# Designing an antibody Fv against ubiquitin-related modifier 1 homolog

The target is ubiquitin-related modifier 1 homolog from Mesangiospermae: MLLFLLVSKLCRFSDMKLTVEFGGGLELLCNSVKIHNVNVELQSGAEKLTMKDLLSWIRTNLIKERPEMFMKGDTVRPGVLALVNDCDWELSGQLDTTLEEKDVVVFISTLHGG

The starting Fv, numbered sequentially along each chain: VH: EVQLVQSGAEVKKPGSSVKVSCKASGGSFRNYLISWVRQAPGQGLEWMGVILPILGLTDYAQKFQGRVTITADESTSTAYMELSSLRSEDTAVYYCARARIQRGPGAFDYWGQGTLVTVSS VL: NFMLTQPHSVSESPGKTVTISCTRSSGSIFFDGAQWYQQRPGSAPTTVIYRNDKRPSGVPDRFSGSIDSSSNSASLTISGLKTEDEADYYCQSVSYSLAIIVFGGGTKLTVL

Modelled complex:
Amino acid sequence: MLLFLLVSKLCRFSDMKLTVEFGGGLELLCNSVKIHNVNVELQSGAEKLTMKDLLSWIRTNLIKERPEMFMKGDTVRPGVLALVNDCDWELSGQLDTTLEEKDVVVFISTLHGG
Amino acid sequence: EVQLVQSGAEVKKPGSSVKVSCKASGGSFRNYLISWVRQAPGQGLEWMGVILPILGLTDYAQKFQGRVTITADESTSTAYMELSSLRSEDTAVYYCARARIQRGPGAFDYWGQGTLVTVSS
Amino acid sequence: NFMLTQPHSVSESPGKTVTISCTRSSGSIFFDGAQWYQQRPGSAPTTVIYRNDKRPSGVPDRFSGSIDSSSNSASLTISGLKTEDEADYYCQSVSYSLAIIVFGGGTKLTVL
Repeated sequence: MLLFLLVSKLCRFSDMKLTVEFGGGLELLCNSVKIHNVNVELQSGAEKLTMKDLLSWIRTNLIKERPEMFMKGDTVRPGVLALVNDCDWELSGQLDTTLEEKDVVVFISTLHGG
Repeated sequence: EVQLVQSGAEVKKPGSSVKVSCKASGGSFRNYLISWVRQAPGQGLEWMGVILPILGLTDYAQKFQGRVTITADESTSTAYMELSSLRSEDTAVYYCARARIQRGPGAFDYWGQGTLVTVSS
Repeated sequence: NFMLTQPHSVSESPGKTVTISCTRSSGSIFFDGAQWYQQRPGSAPTTVIYRNDKRPSGVPDRFSGSIDSSSNSASLTISGLKTEDEADYYCQSVSYSLAIIVFGGGTKLTVL
């Protein structure tokens, strides 16, 4: 058992480092940058970050124009796929999906004319 | 407040061993990571290894694997680094440095004053 | 293993701003994290930045750290340069998968 593996599980940070990716044209809303390494601050006293929290953060910090093309209300617009580590978020609780350090979150627009 | 106090300078012959101590005072000991870092004259910093005293877990840099042993004595709040089969290129200042587990193993918050080890024939 | 590459030296006048770079050869410096240490002549190092951009208590806010993910590099920026900032500066990063801690070669900052 490596000491570094144990330490990685015991770290407590006030923020969470993630990768956020955009595809299917959504990157155009973020100055055409597809892949973002982001540092998301946890709310005071929170132990976990949810997809709902991340979407709110993305709306404020990454989306530069036309936020309605990405979100409707508190969730993604219909026709946007949301994946967490290559798994559709439908399998982990959608907005309630909890995120961990180094997670890769992908948003892909699949709408074509519809 | 928190201090890491190291043992005094040593002069050693090639082929011998040296054991440097690092005593923590003014704070907790057993649940902090203690790393050893050396600096040859006019050279940069080089990480040697780390111990977590509460569990007795160690990890060593590959370059020193087999020659370095890092230990801790919780009762005296003291970490030790022993380097064997000394050569002239082992002449350096040896530092201990402390890190909080919660901040990761490389985020050193306090450093010892350093111990000069001179290896000469 | 990976390497951290720093310029050998940098210089700047008092009151100005200097930036010291640190490029990691493999693995993400953003995710693994970068630390910065100051070492004045004859003294032990002290930590000025940890986890990319965090300052330990007692470190002036004119010291700041940042990451450029596209070049896989960290930067230490010192504004309002003082003569007491003349020192060697080392970046450092960790690989949890390789179980190693690596230092850069160091940068000598001269304040003219």

Every structure and binding effect described here is computed rather than measured.

## Heavy glutamine 102 to proline

What does proline do at this position in CDR-H3?

The mutant ranks about level with the starting design, which remains the current lead. Proline restricts a loop's backbone, but neither version settles convincingly on the target, so there are no reliable contacts to compare.

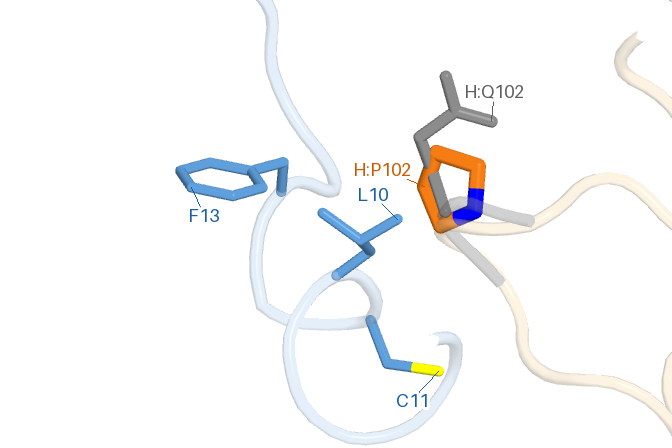
Heavy glutamine 102 (gray) to proline (orange) near target Leu10, Cys11 and Phe13 (blue), with the old binder overlaid on the new pose. These views use one predicted model apiece and draw its polar contacts as dashes; only those that persist from model to model count as bonds in the text.

## Heavy glycine 104 to methionine and light valine 94 to methionine

How does the design fare with methionines in CDR-H3 and CDR-L3?

The prediction is essentially unchanged, and neither replacement is kept. Both add flexible hydrophobic bulk, yet the binder's placement stays uncertain.

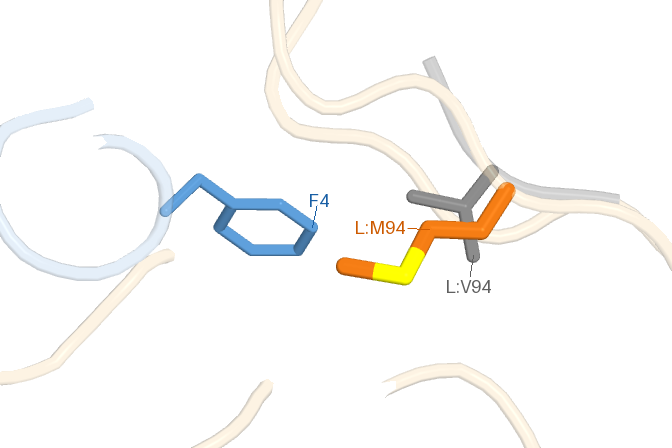
Light valine 94 to methionine, beside target Phe4.

## Heavy aspartate 59 to phenylalanine and light phenylalanine 31 to aspartate

What if CDR-H2 trades an acid for an aromatic ring while CDR-L1 does the reverse?

This mutant underperforms in silico and is dropped. With no dependable pose before or after, contacts cannot explain the loss or assign it to either replacement.

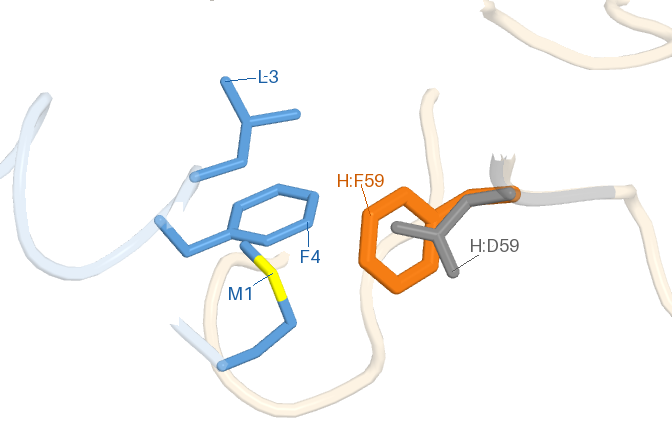
Heavy aspartate 59 to phenylalanine near target Met1, Leu3 and Phe4, with the old binder overlaid on the new pose.

## Heavy arginine 103 to glutamate and heavy proline 105 to isoleucine

What comes of reversing a charge and replacing a proline in CDR-H3?

The mutant comes out ahead in the prediction and becomes the current lead, carrying both replacements forward. A credible pose emerges, with heavy Ile105 against Phe4 and Val7 of the target's N-terminal helix. Heavy Glu103 makes no consistent target contact.

A branched hydrocarbon suits this hydrophobic helix face, and losing proline may let the loop adjust. The charge reversal could also act indirectly, so the credit belongs to the pair.

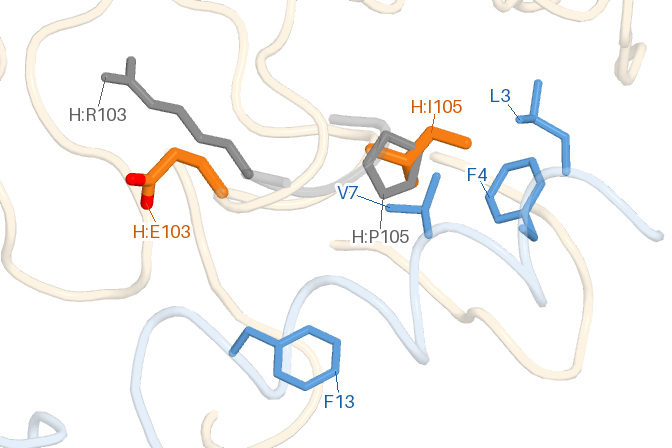
Heavy proline 105 to isoleucine and arginine 103 to glutamate, with target Leu3, Phe4, Val7 and Phe13.

## Heavy glutamine 102 to aspartate and light isoleucine 100 to threonine

Do an acid in CDR-H3 and a hydroxyl in CDR-L3 shift the ranking?

It hardly moves, and the current lead stands. Heavy Gln102 grazes target Cys11, while aspartate brushes Cys11, Arg12 and Phe13 without forming a salt bridge to the arginine. Light position 100 only skims target Phe4 in either form.

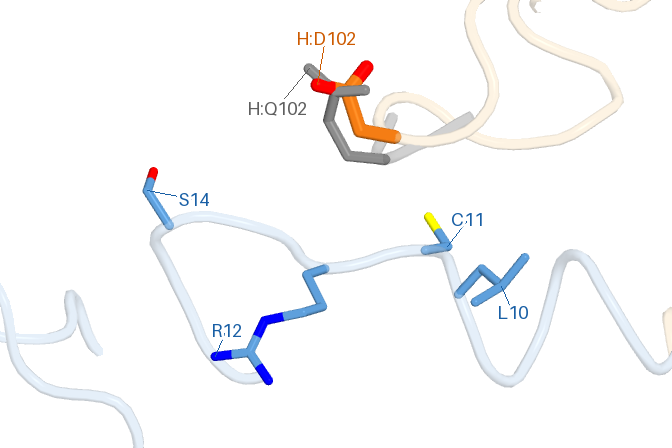
Heavy glutamine 102 to aspartate, with target Leu10, Cys11, Arg12 and Ser14.

## Light isoleucine 100 to threonine

What does this threonine do alone?

It roughly ties with the current lead and is not kept. Isoleucine and threonine both lie at the fringe of target Phe4, which probably leaves little hydrophobic contact to lose.

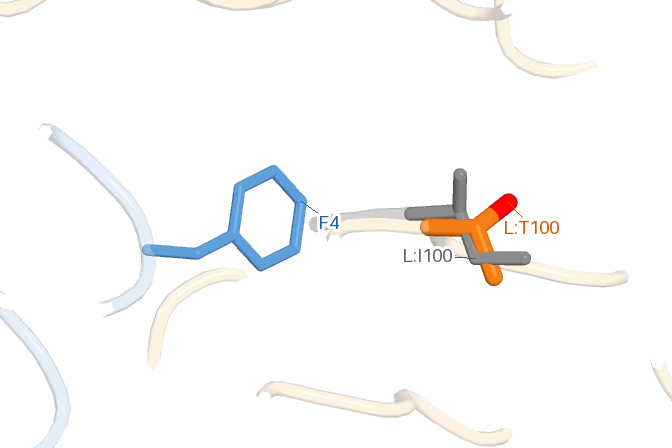
Light isoleucine 100 to threonine, near target Phe4.

## Heavy leucine 33 to valine and light isoleucine 100 to threonine

What if the same threonine accompanies a shorter side chain in CDR-H1?

The ranking stays about the same, as does the current lead. Heavy Leu33 rests against target Leu3 and Val7, which valine scarcely reaches, and light position 100 remains marginal to target Phe4.

Elsewhere, heavy Gln102 gains a backbone hydrogen bond with target Arg12, heavy Ile105 meets target Leu3, and light Ser69 meets target Asn37. These additions may offset the looser packing.

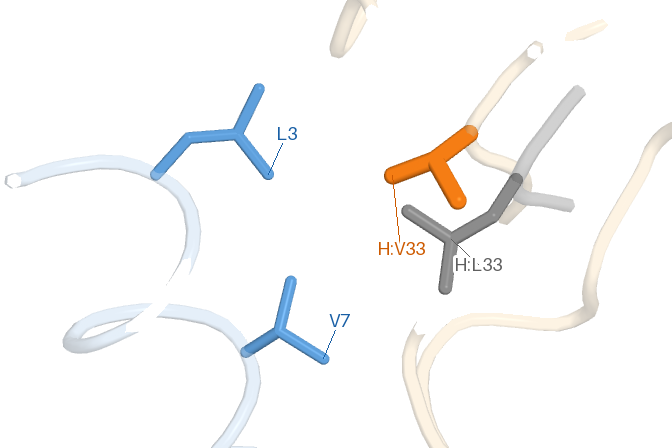
Heavy leucine 33 to valine, beside target Leu3 and Val7.

## Heavy aspartate 59 to phenylalanine and light tyrosine 96 to lysine

How does a ring in CDR-H2 combine with a positive charge in CDR-L3?

The result is a large predicted loss, and the mutant is discarded. In the current lead, heavy Asp59 lies against target Met1, Leu3 and Phe4 and hydrogen-bonds to the backbone of the latter two. Light Tyr96 covers target Phe4, Val7 and Ser8. The mutant has no well-defined pose.

Aspartate suits the exposed backbone NH groups at the start of a helix, whereas a phenyl ring cannot cap them. Lysine also brings charge to a largely hydrophobic patch. Either change could be responsible.

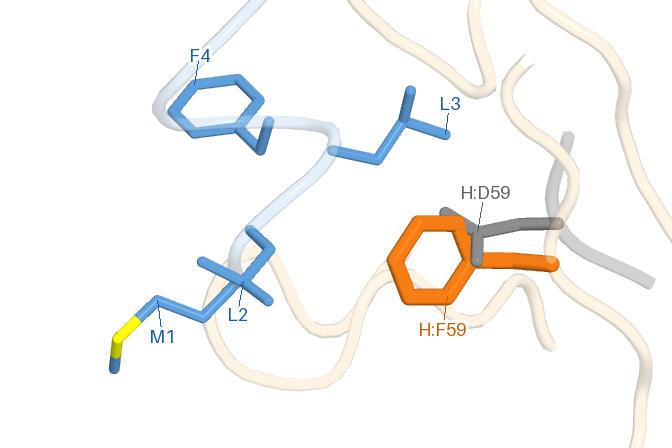
Heavy aspartate 59 to phenylalanine, with target Met1, Leu2, Leu3 and Phe4.

## Heavy aspartate 59 to tyrosine and light arginine 51 to lysine

What about a hydroxyl-bearing ring, together with a different base in CDR-L2?

This mutant ranks worse and is set aside. Its placement is uncertain, whereas the current lead has heavy Asp59 bonded to the helix backbone and light Arg51 in a salt bridge with target Asp15. Tyrosine may be too bulky to cap the helix, and lysine keeps the charge but changes its geometry. Their effects cannot be separated here.

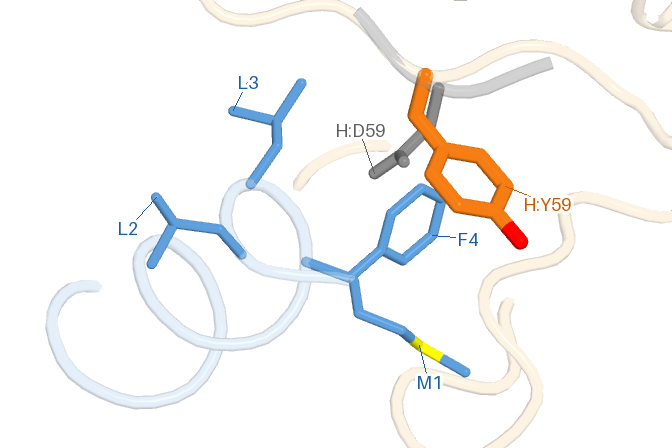
Heavy aspartate 59 to tyrosine, with target Met1, Leu2, Leu3 and Phe4.

## Heavy leucine 52 to phenylalanine and heavy threonine 58 to methionine

How do larger side chains fare in CDR-H2?

They finish about even with the current lead and are not adopted. Heavy Phe52 keeps leucine's contact with target Leu3 and adds Leu6, while heavy position 58 only brushes Leu3 either way. The site seems to tolerate extra bulk without rewarding it.

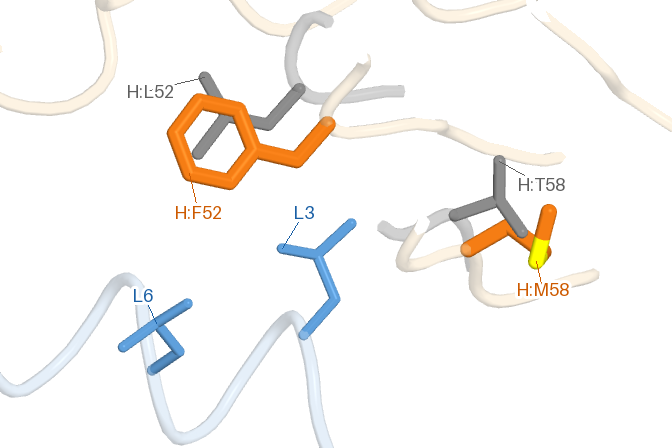
Heavy leucine 52 to phenylalanine and threonine 58 to methionine, near target Leu3 and Leu6.

## Light asparagine 52 to aspartate

What follows when an amide in CDR-L2 becomes an acid?

The mutant outperforms the current lead by a wide margin in silico and takes its place. Light Asn52 hardly reaches target Lys17, but aspartate forms a salt bridge with it. Adding a complementary charge with almost no change in shape is the likely reason for the gain.

Farther away, heavy Gln102 gains packing and a backbone hydrogen bond with target Arg12, and light Phe30 meets target Asn39.

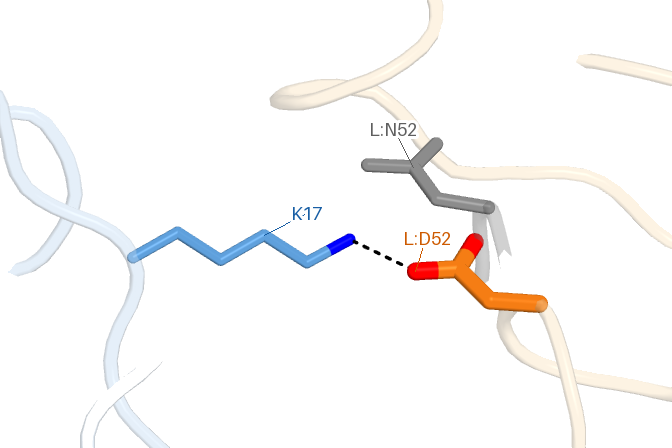
Light asparagine 52 to aspartate, beside target Lys17.

## Light phenylalanine 30 to tryptophan and light arginine 51 to serine

What is the effect of a larger ring in CDR-L1 and a small neutral residue in CDR-L2?

The mutant falls far behind in the prediction and is not kept. In the current lead, light Phe30 sits against target Lys17, Asn37, Val38 and Asn39, its backbone hydrogen-bonded to Lys17. Light Arg51 rests on target Phe13 and forms salt bridges with Asp15 and Glu101.

No reliable pose survives the replacements. Serine cannot supply those bridges, and tryptophan may crowd its site, but neither effect is isolated.

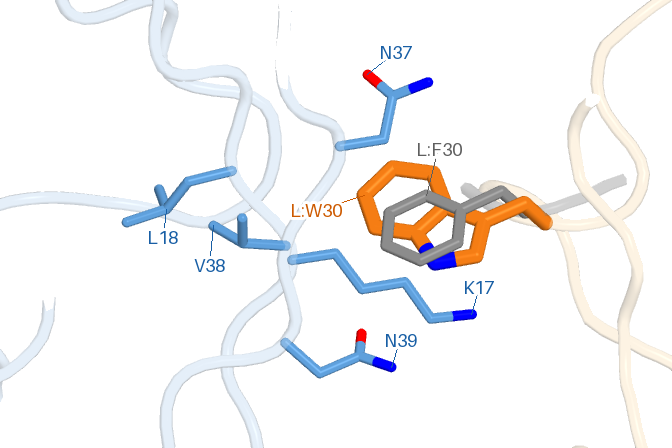
Light phenylalanine 30 to tryptophan, among target Lys17, Leu18, Asn37, Val38 and Asn39.

## Heavy leucine 33 to valine and heavy glutamine 102 to proline

How do these previously tried replacements behave together?

They yield a predicted gain, making this mutant the current lead. Heavy Val33 only skims target Leu3 and Val7, where leucine fits closely. Heavy Pro102 retains glutamine's packing and backbone hydrogen bond with target Arg12. Heavy Val50 gains contact with target Phe4 and heavy Ile105 with target Leu3, while heavy Asp59 loses its bond to the Phe4 backbone.

Proline may stiffen the loop in a useful shape, and valine may let the helix resettle. Neither is tested alone on this background, so neither earns sole credit.

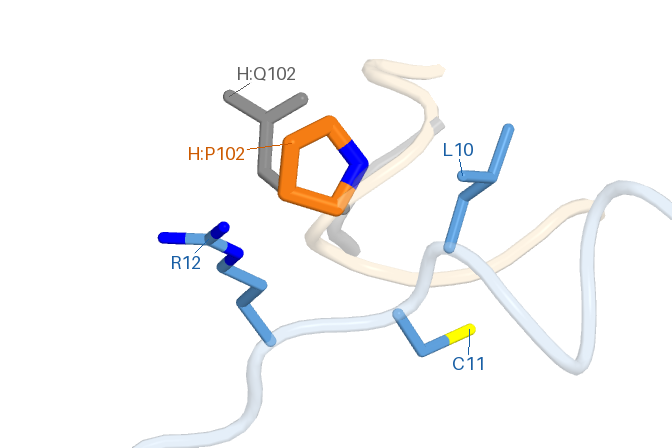
Heavy glutamine 102 to proline, with target Leu10, Cys11 and Arg12.

## Light tyrosine 96 to leucine

What happens when this CDR-L3 side chain turns aliphatic?

The outcome is roughly neutral, and tyrosine stays. Leucine holds on to target Phe4 and Ser8 but gives up Val7, suggesting that a hydrophobic side chain can serve here without being aromatic.

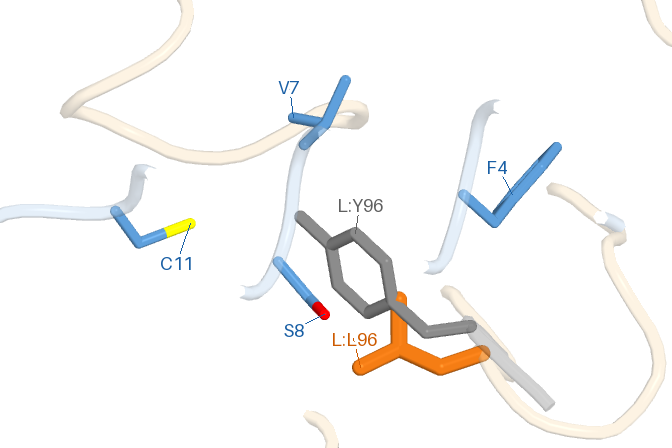
Light tyrosine 96 to leucine, with target Phe4, Val7, Ser8 and Cys11.

## Light arginine 51 to isoleucine

How does a hydrophobic residue compare with a basic one here in CDR-L2?

It ranks far worse, so arginine is retained. Isoleucine still meets target Phe13 but loses the salt bridges to Asp15 and Glu101 and the packing against Lys17. The bridge from light Lys54 to target Asp15 also disappears, as does heavy Val50's contact with target Phe4.

This single replacement suggests that pairing with the acids far outweighs any repulsion between arginine and nearby target Lys17.

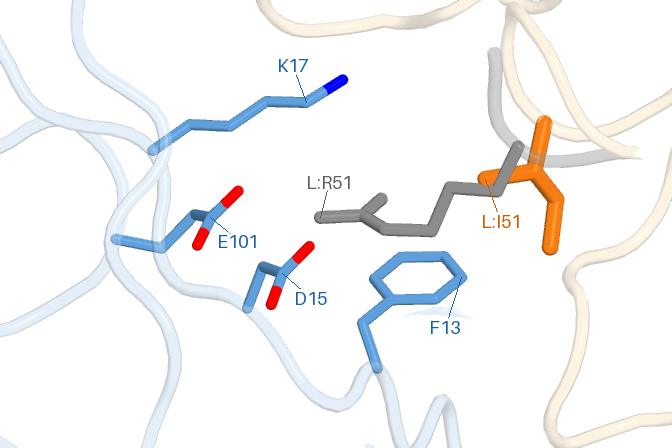
Light arginine 51 to isoleucine, with target Phe13, Asp15, Lys17 and Glu101.

## Light isoleucine 101 to methionine

What does an unbranched side chain do at this CDR-L3 position?

The prediction shows no real difference, and the current lead holds. Isoleucine lies against target Phe4, while methionine finds no lasting partner. Other binder residues surround Phe4, which may make this contact dispensable.

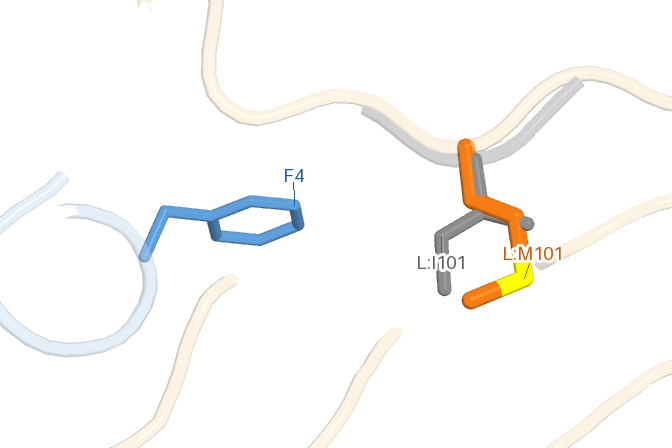
Light isoleucine 101 to methionine, near target Phe4.

## Light serine 95 to arginine

How does CDR-L3 respond to a long, charged side chain here?

The mutant ranks on a par with the current lead and is not carried forward. Serine just grazes target Phe4 and arginine makes no persistent contact, so little appears to be at stake.

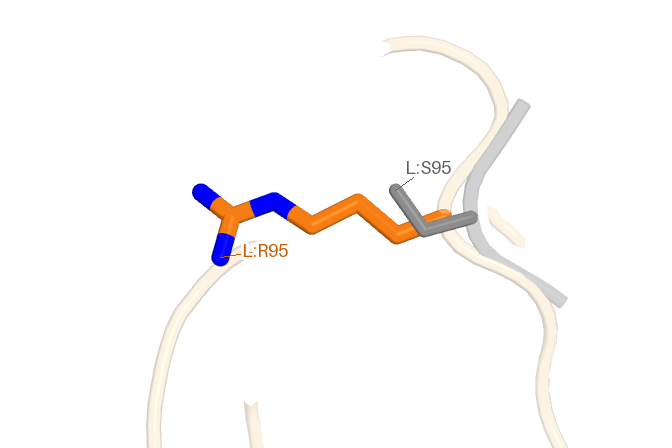
Light serine 95 to arginine, with no target residue close enough to draw.

## The final design and what the target wants

The best design overall is the mutant that adds heavy Val33 and Pro102 to heavy Glu103, heavy Ile105 and light Asp52: VH: EVQLVQSGAEVKKPGSSVKVSCKASGGSFRNYVISWVRQAPGQGLEWMGVILPILGLTDYAQKFQGRVTITADESTSTAYMELSSLRSEDTAVYYCARARIPEGIGAFDYWGQGTLVTVSS VL: NFMLTQPHSVSESPGKTVTISCTRSSGSIFFDGAQWYQQRPGSAPTTVIYRDDKRPSGVPDRFSGSIDSSSNSASLTISGLKTEDEADYYCQSVSYSLAIIVFGGGTKLTVL

It ranks far better than the start, and its interface is predicted with confidence.

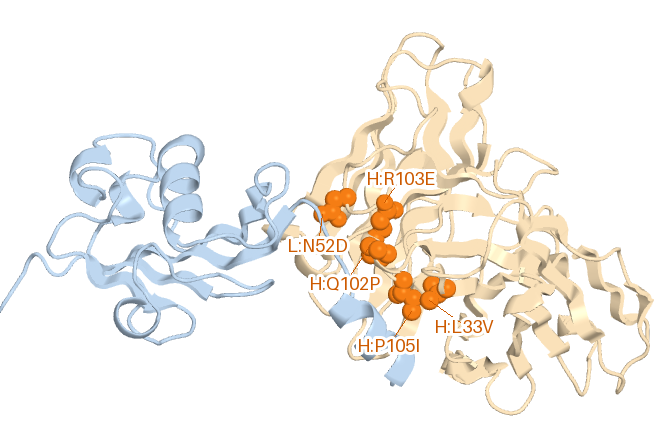
The final complex, with the target pale blue, the binder pale orange and side chains that differ from the start as orange spheres.

The predictions favor hydrophobic cover for the target's helix around Leu3, Phe4 and Val7, supplied by heavy Trp47, Val50, Leu52, Leu57 and Ile105 and by light residues including Tyr96. They also appear to favor a small hydrogen-bond acceptor, heavy Asp59, at the helix's start. Heavy position 102 binds target Arg12 through its backbone, a role that proline can fill.

On the target's charged patch, the clearest preferences are an acid at light 52 for Lys17 and arginine at light 51 for Asp15 and Glu101, supported by light Lys54. The aromatic light Phe30 and Phe31 cover the strands around target Lys17 and Asn37.

Above all, the predictions argue against removing the charge of light Arg51. Aromatic rings at heavy 59, lysine at light 51 or 96, aspartate at light 31 and tryptophan at light 30 also warrant caution, although each underperforms only as part of a pair.